The starting design is an antibody Fv modelled against a tetratricopeptide repeat protein from Roseateles, possibly just one domain of it. Every statement about binding here comes from a prediction, and the structures too are computed rather than measured.

Target: MEPGDYYMLGSLRMREAKLESAAQCFEHDIALASKTGTYYFLGSSAIRLADLMLRLNNPSRAKEVMALVDDETGEYIDGAGFRTKAVLLREAEEQLIHRPSAE

Starting design: VH: EVQLVQSGAEVKKPGESLKISCKGSGYNFLAHPLSWVRQMPGKGLEWMGFIAPFYGITNYAPSFQGQVTISADKSISTAYLQWSSLKASDTAMYYCARLKSKYDQKSFDSWGQGTLVTVSS VL: DIQMTQSPSSLSASVGDRVTITCRASQSVGSDLAWYQQKPGKAPKLLIYAASNLQSGVPSRFSGSGSGTDFTLTISSLQPEDFATYYCQQLYSTPWTFGQGTKVEIK

Structure prediction before any mutation:
């Protein structure tokens, strides 16, 4: 498996609504990029993982993963800007603000 | 502005331990691998390995695997190079360098000033 | 592991000369090759990335060419500040090996 292969597999698992499996794929892609130093898909996998963490009610993890996304780590594949780092951070903060306190 | 600031020169004896540091600033430390490069006196550059700080994943050149430890403290944007038992042959200049990897274009675009390590009886 | 062999190991040249340094990889590295300049007692400085792209702030007399296994760094008109040691490095696959260096000296 090369960097980007798990990104493609994770995207397939999202289309299949297998959210936890998709998250594992994006985590593996980031780990493989880290192991090889080949960061072409790093930003894309991080954005997808962050978006998925928001869908899974884990806004803290979403924020953590988005630390990997900046102007110097490459572009995410969406390219269009609809799910930019800024949008995902804002949504993560909104989830944290509206999260009920522990009982 | 990207800056890599290394710890000061060291004079050690064989068998002693040592940990030198490289502090990054002006960039996203978590998102860029940080490498260590050795230059023995009068010799060329040797890539020793890198750390990818987000997961703490390391990649060592085969000749340095098991000889040094590369680590990082994400909370202070600092990477480390460590020996458990120094040898005289460890006498060298040690540089840290960050990887700029945008798309598939990789380079060491920023370097620390170097840490001279002298190991002598 | 990919070995990088530079030629020549050293050269003497005069100010104004055109200088050519070559770097050969033991197997294809695509365009994942960088060139660095190092002066005595100083850290290396990036000159060229991705085989042919000039790093910001580097004078235009420096250029790089090649892909695959054969790469060239050219200094079109050597200046006094260009007397240094030059290194190529492949960043295609780990270990990210350097060439042995080319020392450019004043004639």
């Amino acid at each position: 498996m090369e960097p980007g292969d798990y990104y493609m597999l994770g995207s397939l698992r999202m289309r299949e609504a297998k959210l936890e499996s998709a998250a594992q794929c994006f985590e593996h892609d980031i780990a493989l990029a880290s192991k090889t130093g080949t960061y072409y898909f790093l930003g894309s996998s991080a954005i997808r993982l962050a978006d998925l963490m928001l869908r899974l009610n884990n806004p803290s993890r979403a924020k953590e993963v988005m630390a990997l996304v900046d102007d110097e780590t490459g572009e995410y594949i969406d390219g269009a800007g609809f799910r930019t780092k800024a949008v995902l951070l804002r949504e993560a903060e909104e989830q944290l603000i509206h999260r009920p306190s522990a009982e | 502005e990207v800056q890599l600031v290394q710890s000061g020169a060291e004079v050690k004896k064989p068998g002693e331990s040592l940990k030198i540091s490289c502090k990054g600033s002006g960039y996203n430390f978590l998102a860029h691998p940080l490498s260590w490069v050795r230059q023995m006196p009068g010799k060329g550059l040797e890539w020793m390995g890198f750390i990818a700080p987000f997961y703490g994943i390391t990649n060592y050149a085969p000749s340095f695997q098991g000889q040094v430890t590369i680590s990082a403290d994400k909370s202070i944007s600092t990477a480390y190079l460590q020996w458990s038992s120094l040898k005289a042959s460890d006498t060298a200049m040690y540089y840290c360098a960050r990887l700029k990897s945008k798309y598939d274009q990789k380079s060491f675009d920023s370097w620390g000033q170097g840490t001279l390590v002298t190991v002598s009886s | 592991d990919i070995q990088m062999t530079q030629s020549p190991s050293s050269l003497s040249a005069s100010v104004g000369d055109r200088v050519t340094i070559t770097c050969r990889a033991s197997q294809s590295v695509g365009s994942d090759l960088a060139w660095y300049q190092q002066k005595p007692g100083k850290a290396p400085k990036l000159l060229i990335y991705a085989a042919s792209n000039l790093q910001s702030g580097v004078p235009s007399r420096f250029s790089g060419s090649g892909s695959g296994t054969d790469f060239t760094l050219t200094i079109s008109s050597l200046q006094p500040e260009d007397f240094a040691t030059y290194y190529c490095q492949q960043l295609y696959s780990t270990p990210w090996t350097f060439g042995q260096g080319t020392k450019v000296e004043i004639k």

Residues are numbered sequentially along each chain, not by an antibody scheme. The heavy chain (HC) makes nearly all the contacts. Its CDR-H2 lies across two target helices, with HC F54 against one and HC Y55 hydrogen bonding to both. CDR-H1 reaches target L68 and D70, while CDR-H3 meets the target loop running from G37 to F41. The light chain (LC) touches that loop through W96. Each mutant is built from, and compared with, the best design so far, called the parent.

## HC Y27I + Y55D

The calculation strongly disfavors this mutant and finds no reliable pose for it. HC Y27, in CDR-H1, only grazes the target, whereas HC Y55 hydrogen bonds to target E27 and R61 and rests on target I30 and A31. A short aspartate probably cannot bridge these helices and would bring negative charge near target E27, although the paired mutations leave the cause uncertain.

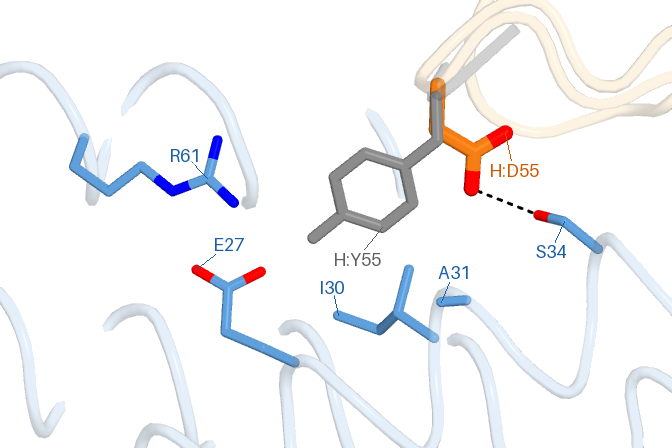
HC Y55D near target E27, I30 and R61, with the old side chain gray, the new one orange and target residues blue. The close-ups each come from a single predicted structure, whose polar contacts are dashed; the discussion ignores those that don't recur across predictions.

## HC F54N

This mutant is much less likely to bind, by the model, which cannot place it with confidence. In the parent, HC F54 lies on target E64, V65 and L68. Asparagine is smaller and polar, so it presumably cannot cover this largely nonpolar stretch of helix as the ring does.

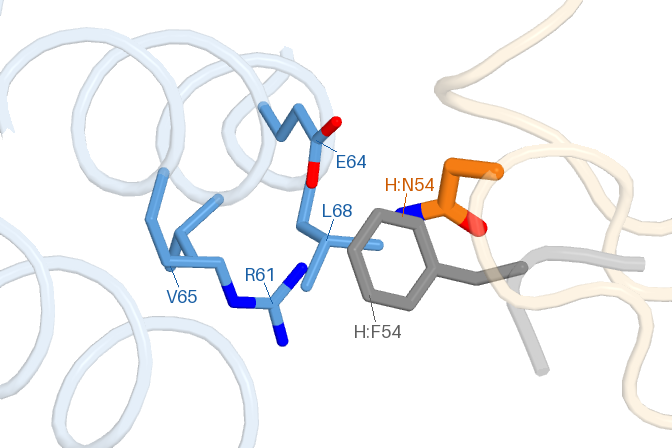
HC F54N with target E64, V65 and L68.

## HC A31L + D104G

The predicted effect is neutral, and the parent stays. Leucine at HC 31 leans on target L68, as alanine does, and glycine at HC 104 is as marginal to target Y40 as aspartate is. Contacts with target E72 disappear, both a salt bridge from HC R98 and an unfavorable approach by HC D109, and these losses may offset each other.

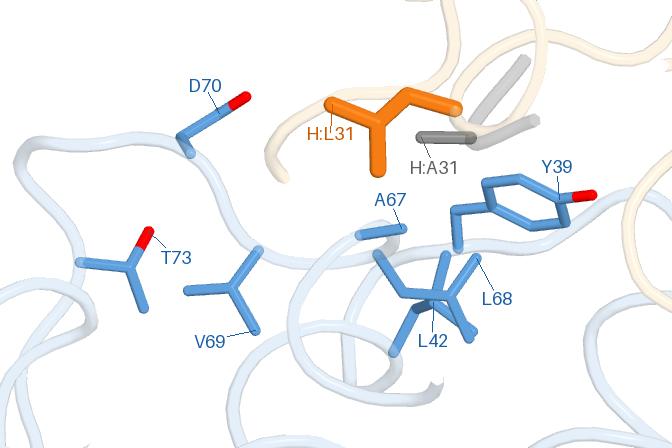
HC A31L among target residues including Y39, L42 and L68.

## HC Y103R + D104Y

The predicted effect is positive, and this mutant becomes the parent. In CDR-H3, arginine at HC 103 gives up most of the old tyrosine's contact with target Y40, but the new tyrosine at HC 104 lies against both Y40 and F41. A ring plausibly suits these aromatic neighbors better than a carboxylate, though neither mutation is tested alone. Hydrogen bonds also form from HC S101 to the target Y39 backbone and from HC K106 to target T38.

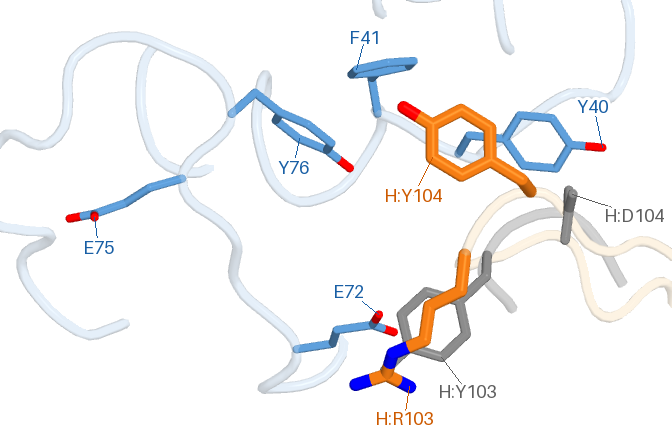
HC Y103R + D104Y beside target Y40 and F41.

## HC F54Q + Y104F

By the model, this pair is far less likely to bind, and no dependable pose emerges. HC Y104F keeps the ring that meets target Y40 and F41, removing only its hydroxyl. HC F54Q puts an amide in place of the ring on target V65 and L68. Given the asparagine result, that could explain the drop, leaving the hydroxyl's value unknown.

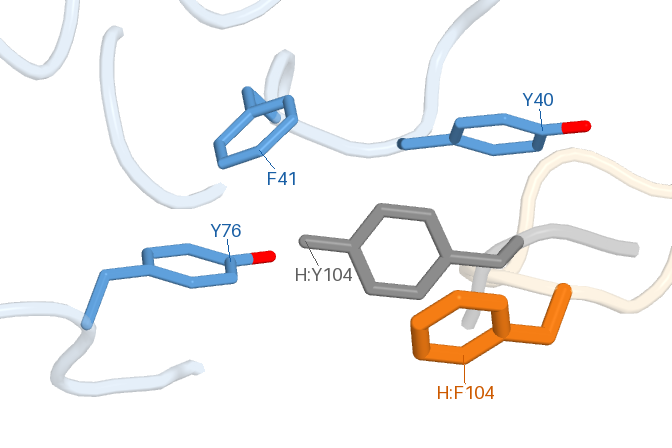
HC Y104F laid onto the parent's pose, near target Y40 and F41.

## HC F54L

Leucine here is heavily disfavored by the calculation, with no trustworthy pose. It preserves the nonpolar character of HC F54, so hydrophobicity alone seems insufficient. The surface formed by target E64, V65 and L68 apparently needs the reach and flat face of a ring.

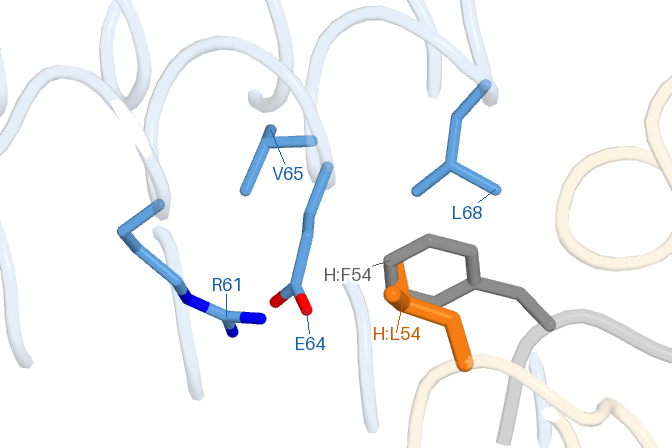
HC F54L with target E64, V65 and L68.

## HC S101I + LC W96V

The predicted effect is strongly negative, and the model settles on no clear pose. HC S101 hydrogen bonds to the backbone of target G37 and Y39, which an isoleucine side chain cannot do and may obstruct. Valine at LC 96 also removes most of the bulk resting on target G37. Either change could be responsible.

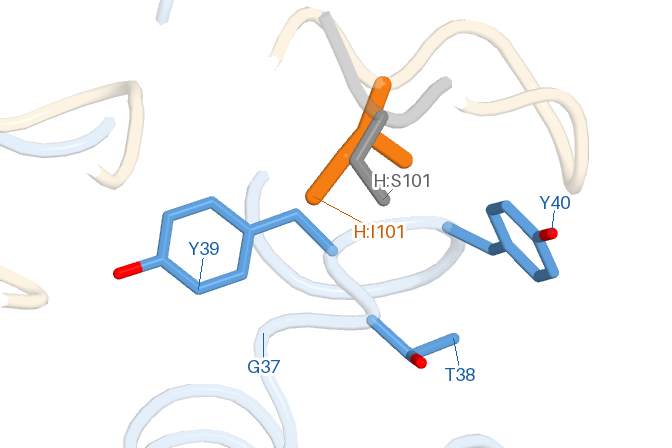
HC S101I laid onto the parent's pose, beside target G37 through Y40.

## LC W96F

This mutant is more likely to bind, by the model, and takes over as parent. Tryptophan in CDR-L3 sits against target G37, while phenylalanine only brushes target T36. HC P33 loses its contact with G37 as well. The contacts do not explain the gain, though a smaller ring may let the target loop settle more comfortably.

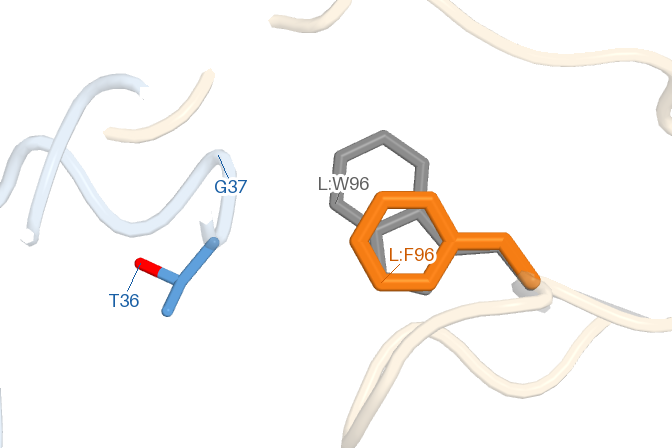
LC W96F next to target T36 and G37.

## HC F54D + L99H

The calculation weighs heavily against this mutant and yields no convincing pose. Aspartate at HC 54 removes the ring from target V65 and L68 and puts a negative charge near target E64. Histidine at HC 99 replaces a nonpolar contact with target G37. The earlier results at HC 54 suggest that losing phenylalanine is enough, so histidine cannot be judged.

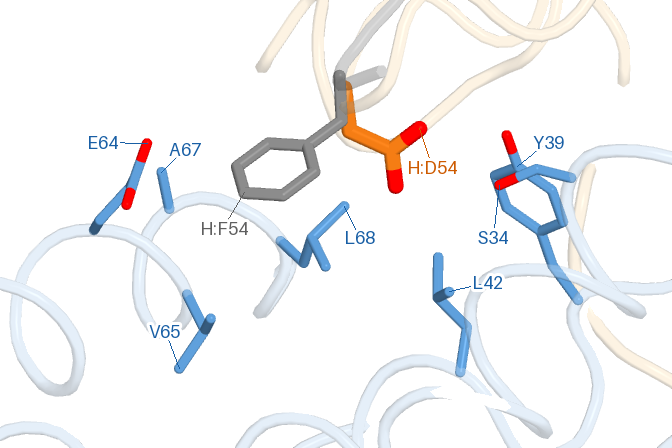
HC F54D laid onto the parent's pose, near target E64, V65 and L68.

## HC Y27S + R103N

The model finds this mutant about as likely to bind as the parent, which is kept. Serine at HC 27 gains a hydrogen bond to target D71, and asparagine at HC 103 loses arginine's faint contacts with target Y40 and T73. Meanwhile HC N28 trades backbone partners at target A67 and V69 for target D70. These look like even exchanges at the rim.

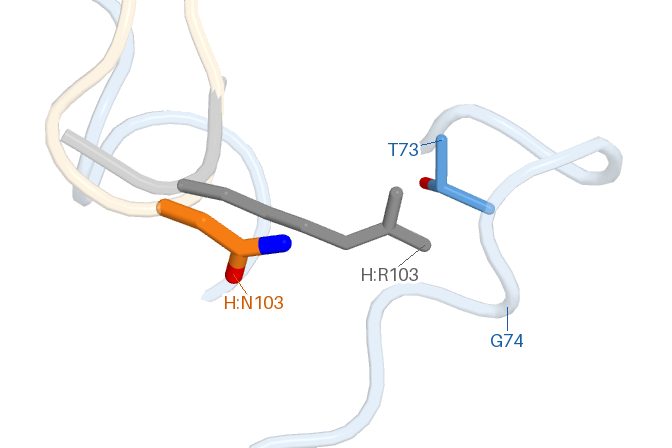
HC R103N near target T73 and G74.

## HC L30W

The predicted effect is negative. HC L30, in CDR-H1, only skims target Y39, A67 and L68, whereas tryptophan presses on A67, and HC Y55 gains contact with target A31. The added contact does not account for the decline; a bulky ring may simply fit this edge poorly.

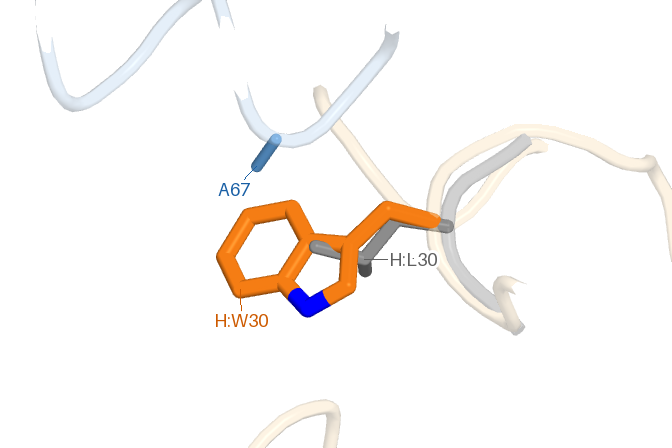
HC L30W beside target A67.

## HC P33A

The calculation has no real preference, so proline stays. Alanine at HC 33 nearly loses proline's contact with target Y39. Around target D70, a hydrogen bond from HC N28 and a salt bridge from HC K102 replace contacts from HC A31 and H32. The proline ring itself appears dispensable.

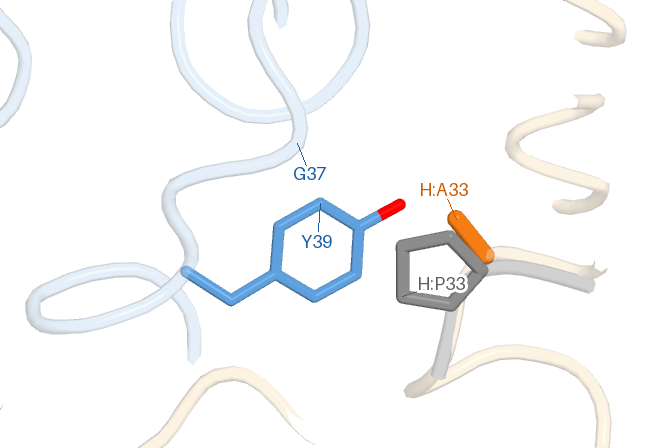
HC P33A with target G37 and Y39.

## HC P33V + A52S

This pair is favored by the calculation and becomes the parent. Valine at HC 33 keeps the contact with target Y39 and extends it to G37. Serine at HC 52 still rests on target S34, as alanine does, but adds hydrogen bonds to the S34 backbone and to Y39. HC S101 also gains a backbone-to-backbone hydrogen bond with target Y39. Both small side chains seem to suit the junction of helix and loop, though their contributions cannot be separated.

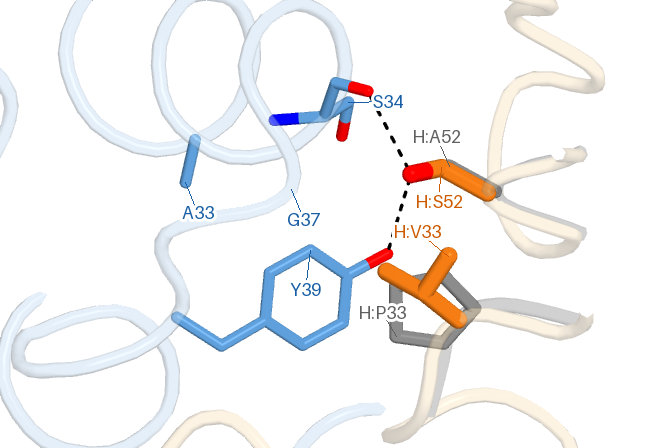
HC P33V + A52S with target S34, G37 and Y39.

## HC F50T + K106T

Binding is much less likely, by the model, and the pose is unresolved. HC F50 covers target K35, T36 and G37 at the end of the helix, while HC K106 hydrogen bonds to target T38 and lies along Y40. Threonine is probably too short for either role, but the pair does not show which matters more.

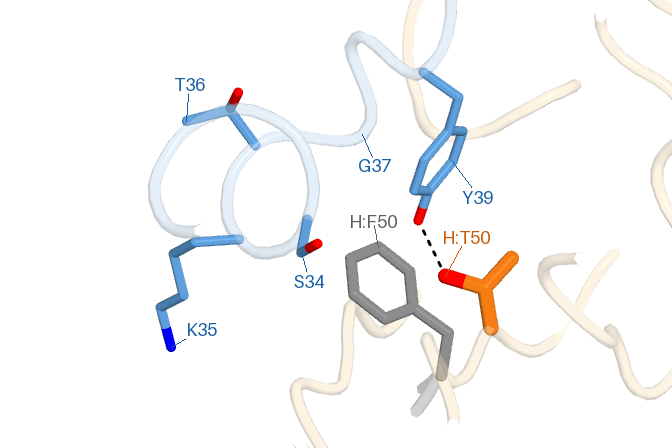
HC F50T beside target K35, T36 and G37.

## HC A31Y

The predicted effect is large and negative. Alanine at HC 31 makes only light contacts, while tyrosine lodges against target L42, G43, L68 and D70. However, HC N28 loses its hydrogen bond to the target V69 backbone, and HC S101 loses its backbone pairing with target Y39. Since leucine was tolerated in an earlier pair, the larger, rigid ring may be pushing the surfaces out of register.

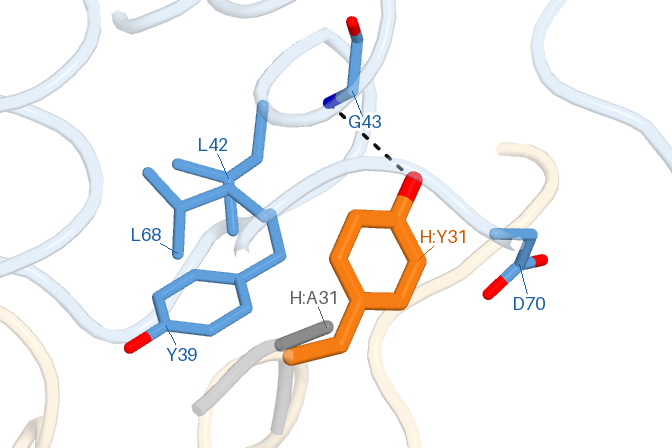
HC A31Y among target L42, G43, L68 and D70.

## HC S101H + K102S

The calculation disfavors this mutant by a wide margin. Histidine at HC 101 still hydrogen bonds to the target Y39 backbone, but loses serine's bond to G37 and the backbone pairing. Serine at HC 102 trades lysine's salt bridge with target D70 for a hydrogen bond to target E75. HC Y104 also leaves target F41, suggesting that the two mutations together unseat CDR-H3.

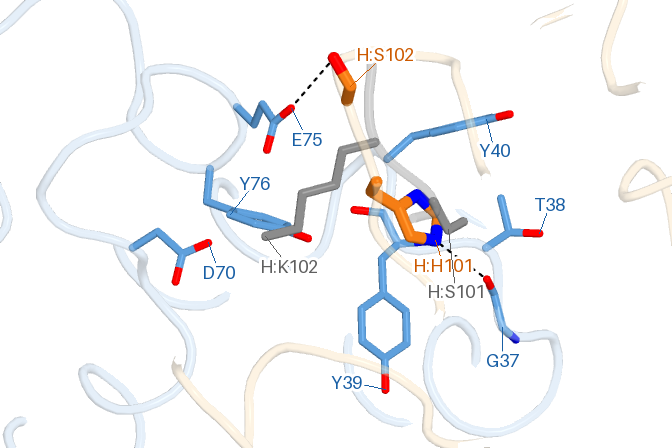
HC S101H + K102S near target G37, Y39, D70 and E75.

## HC K106L

Leucine makes binding far less likely, by the model, and leaves no credible pose. Lysine at HC 106 offers a long hydrocarbon stem to target Y40 and an amine to target T38. Leucine is shorter and cannot make that side-chain hydrogen bond, which suggests that both reach and a polar tip matter.

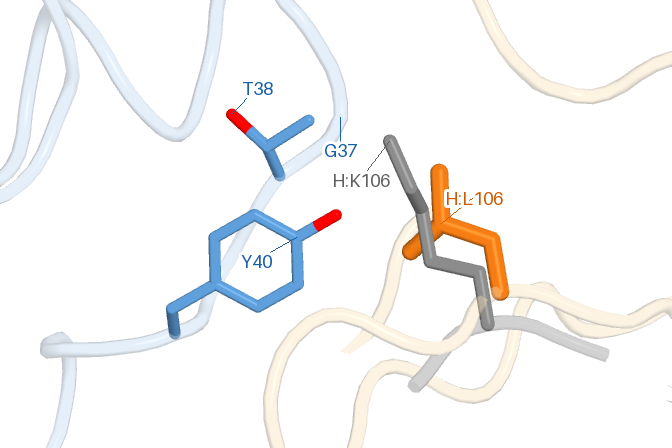
HC K106L with target T38 and Y40.

## HC L30Y + K106R

The predicted effect is sharply negative. Tyrosine at HC 30 turns a glancing contact with target A67 into a firm one, much as tryptophan does. Arginine at HC 106 keeps the hydrogen bond to target T38 and adds others to the T36 and G37 backbone, but no longer lies on Y40. HC V33 loses target G37, and HC S52 loses its bond to target Y39. Either larger side chain could be disturbing the fit.

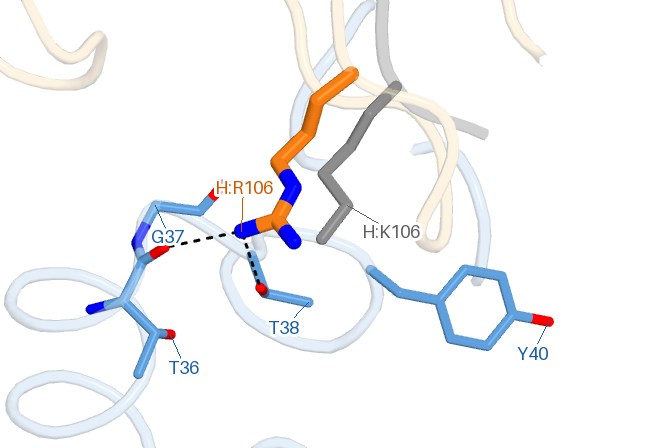
HC K106R with target T36, G37, T38 and Y40.

## The final design and what the target wants

The best design carries HC P33V + A52S + Y103R + D104Y and LC W96F. By the model, it is far more likely to bind than the starting design, and its interface is confidently predicted.

Final design: VH: EVQLVQSGAEVKKPGESLKISCKGSGYNFLAHVLSWVRQMPGKGLEWMGFISPFYGITNYAPSFQGQVTISADKSISTAYLQWSSLKASDTAMYYCARLKSKRYQKSFDSWGQGTLVTVSS VL: DIQMTQSPSSLSASVGDRVTITCRASQSVGSDLAWYQQKPGKAPKLLIYAASNLQSGVPSRFSGSGSGTDFTLTISSLQPEDFATYYCQQLYSTPFTFGQGTKVEIK

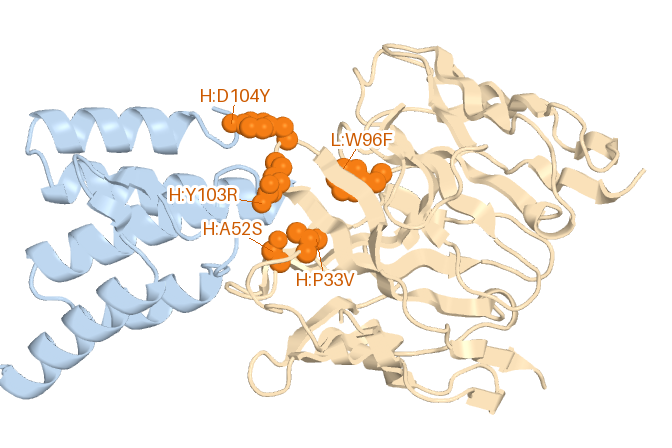
The final complex, with the target pale blue, the binder pale orange and side chains that differ from the start as orange spheres.

On the target helices, the predictions favor aromatic side chains from CDR-H2. The clearest case is phenylalanine at HC 54, over target V65 and L68, where every replacement tried is strongly disfavored. HC F50 over target K35 to G37 and HC Y55 between target E27 and R61 also look worth keeping, though each is changed only in a pair.

Around the target loop from G37 to F41, the predictions favor a close fit with well-placed hydrogen bonds. That means valine at HC 33, small hydroxyls at HC 52 and 101, tyrosine at HC 104 against target Y40 and F41, and lysine at HC 106 reaching target T38. Phenylalanine is preferred to tryptophan at LC 96, and HC K102 supplies a positive partner for target D70.

HC 27 and 103 appear to allow some variation. The calculation argues against large rings at HC 30 and 31, and against added contacts that come at the expense of the existing hydrogen bonds to target Y39 and the nearby backbone.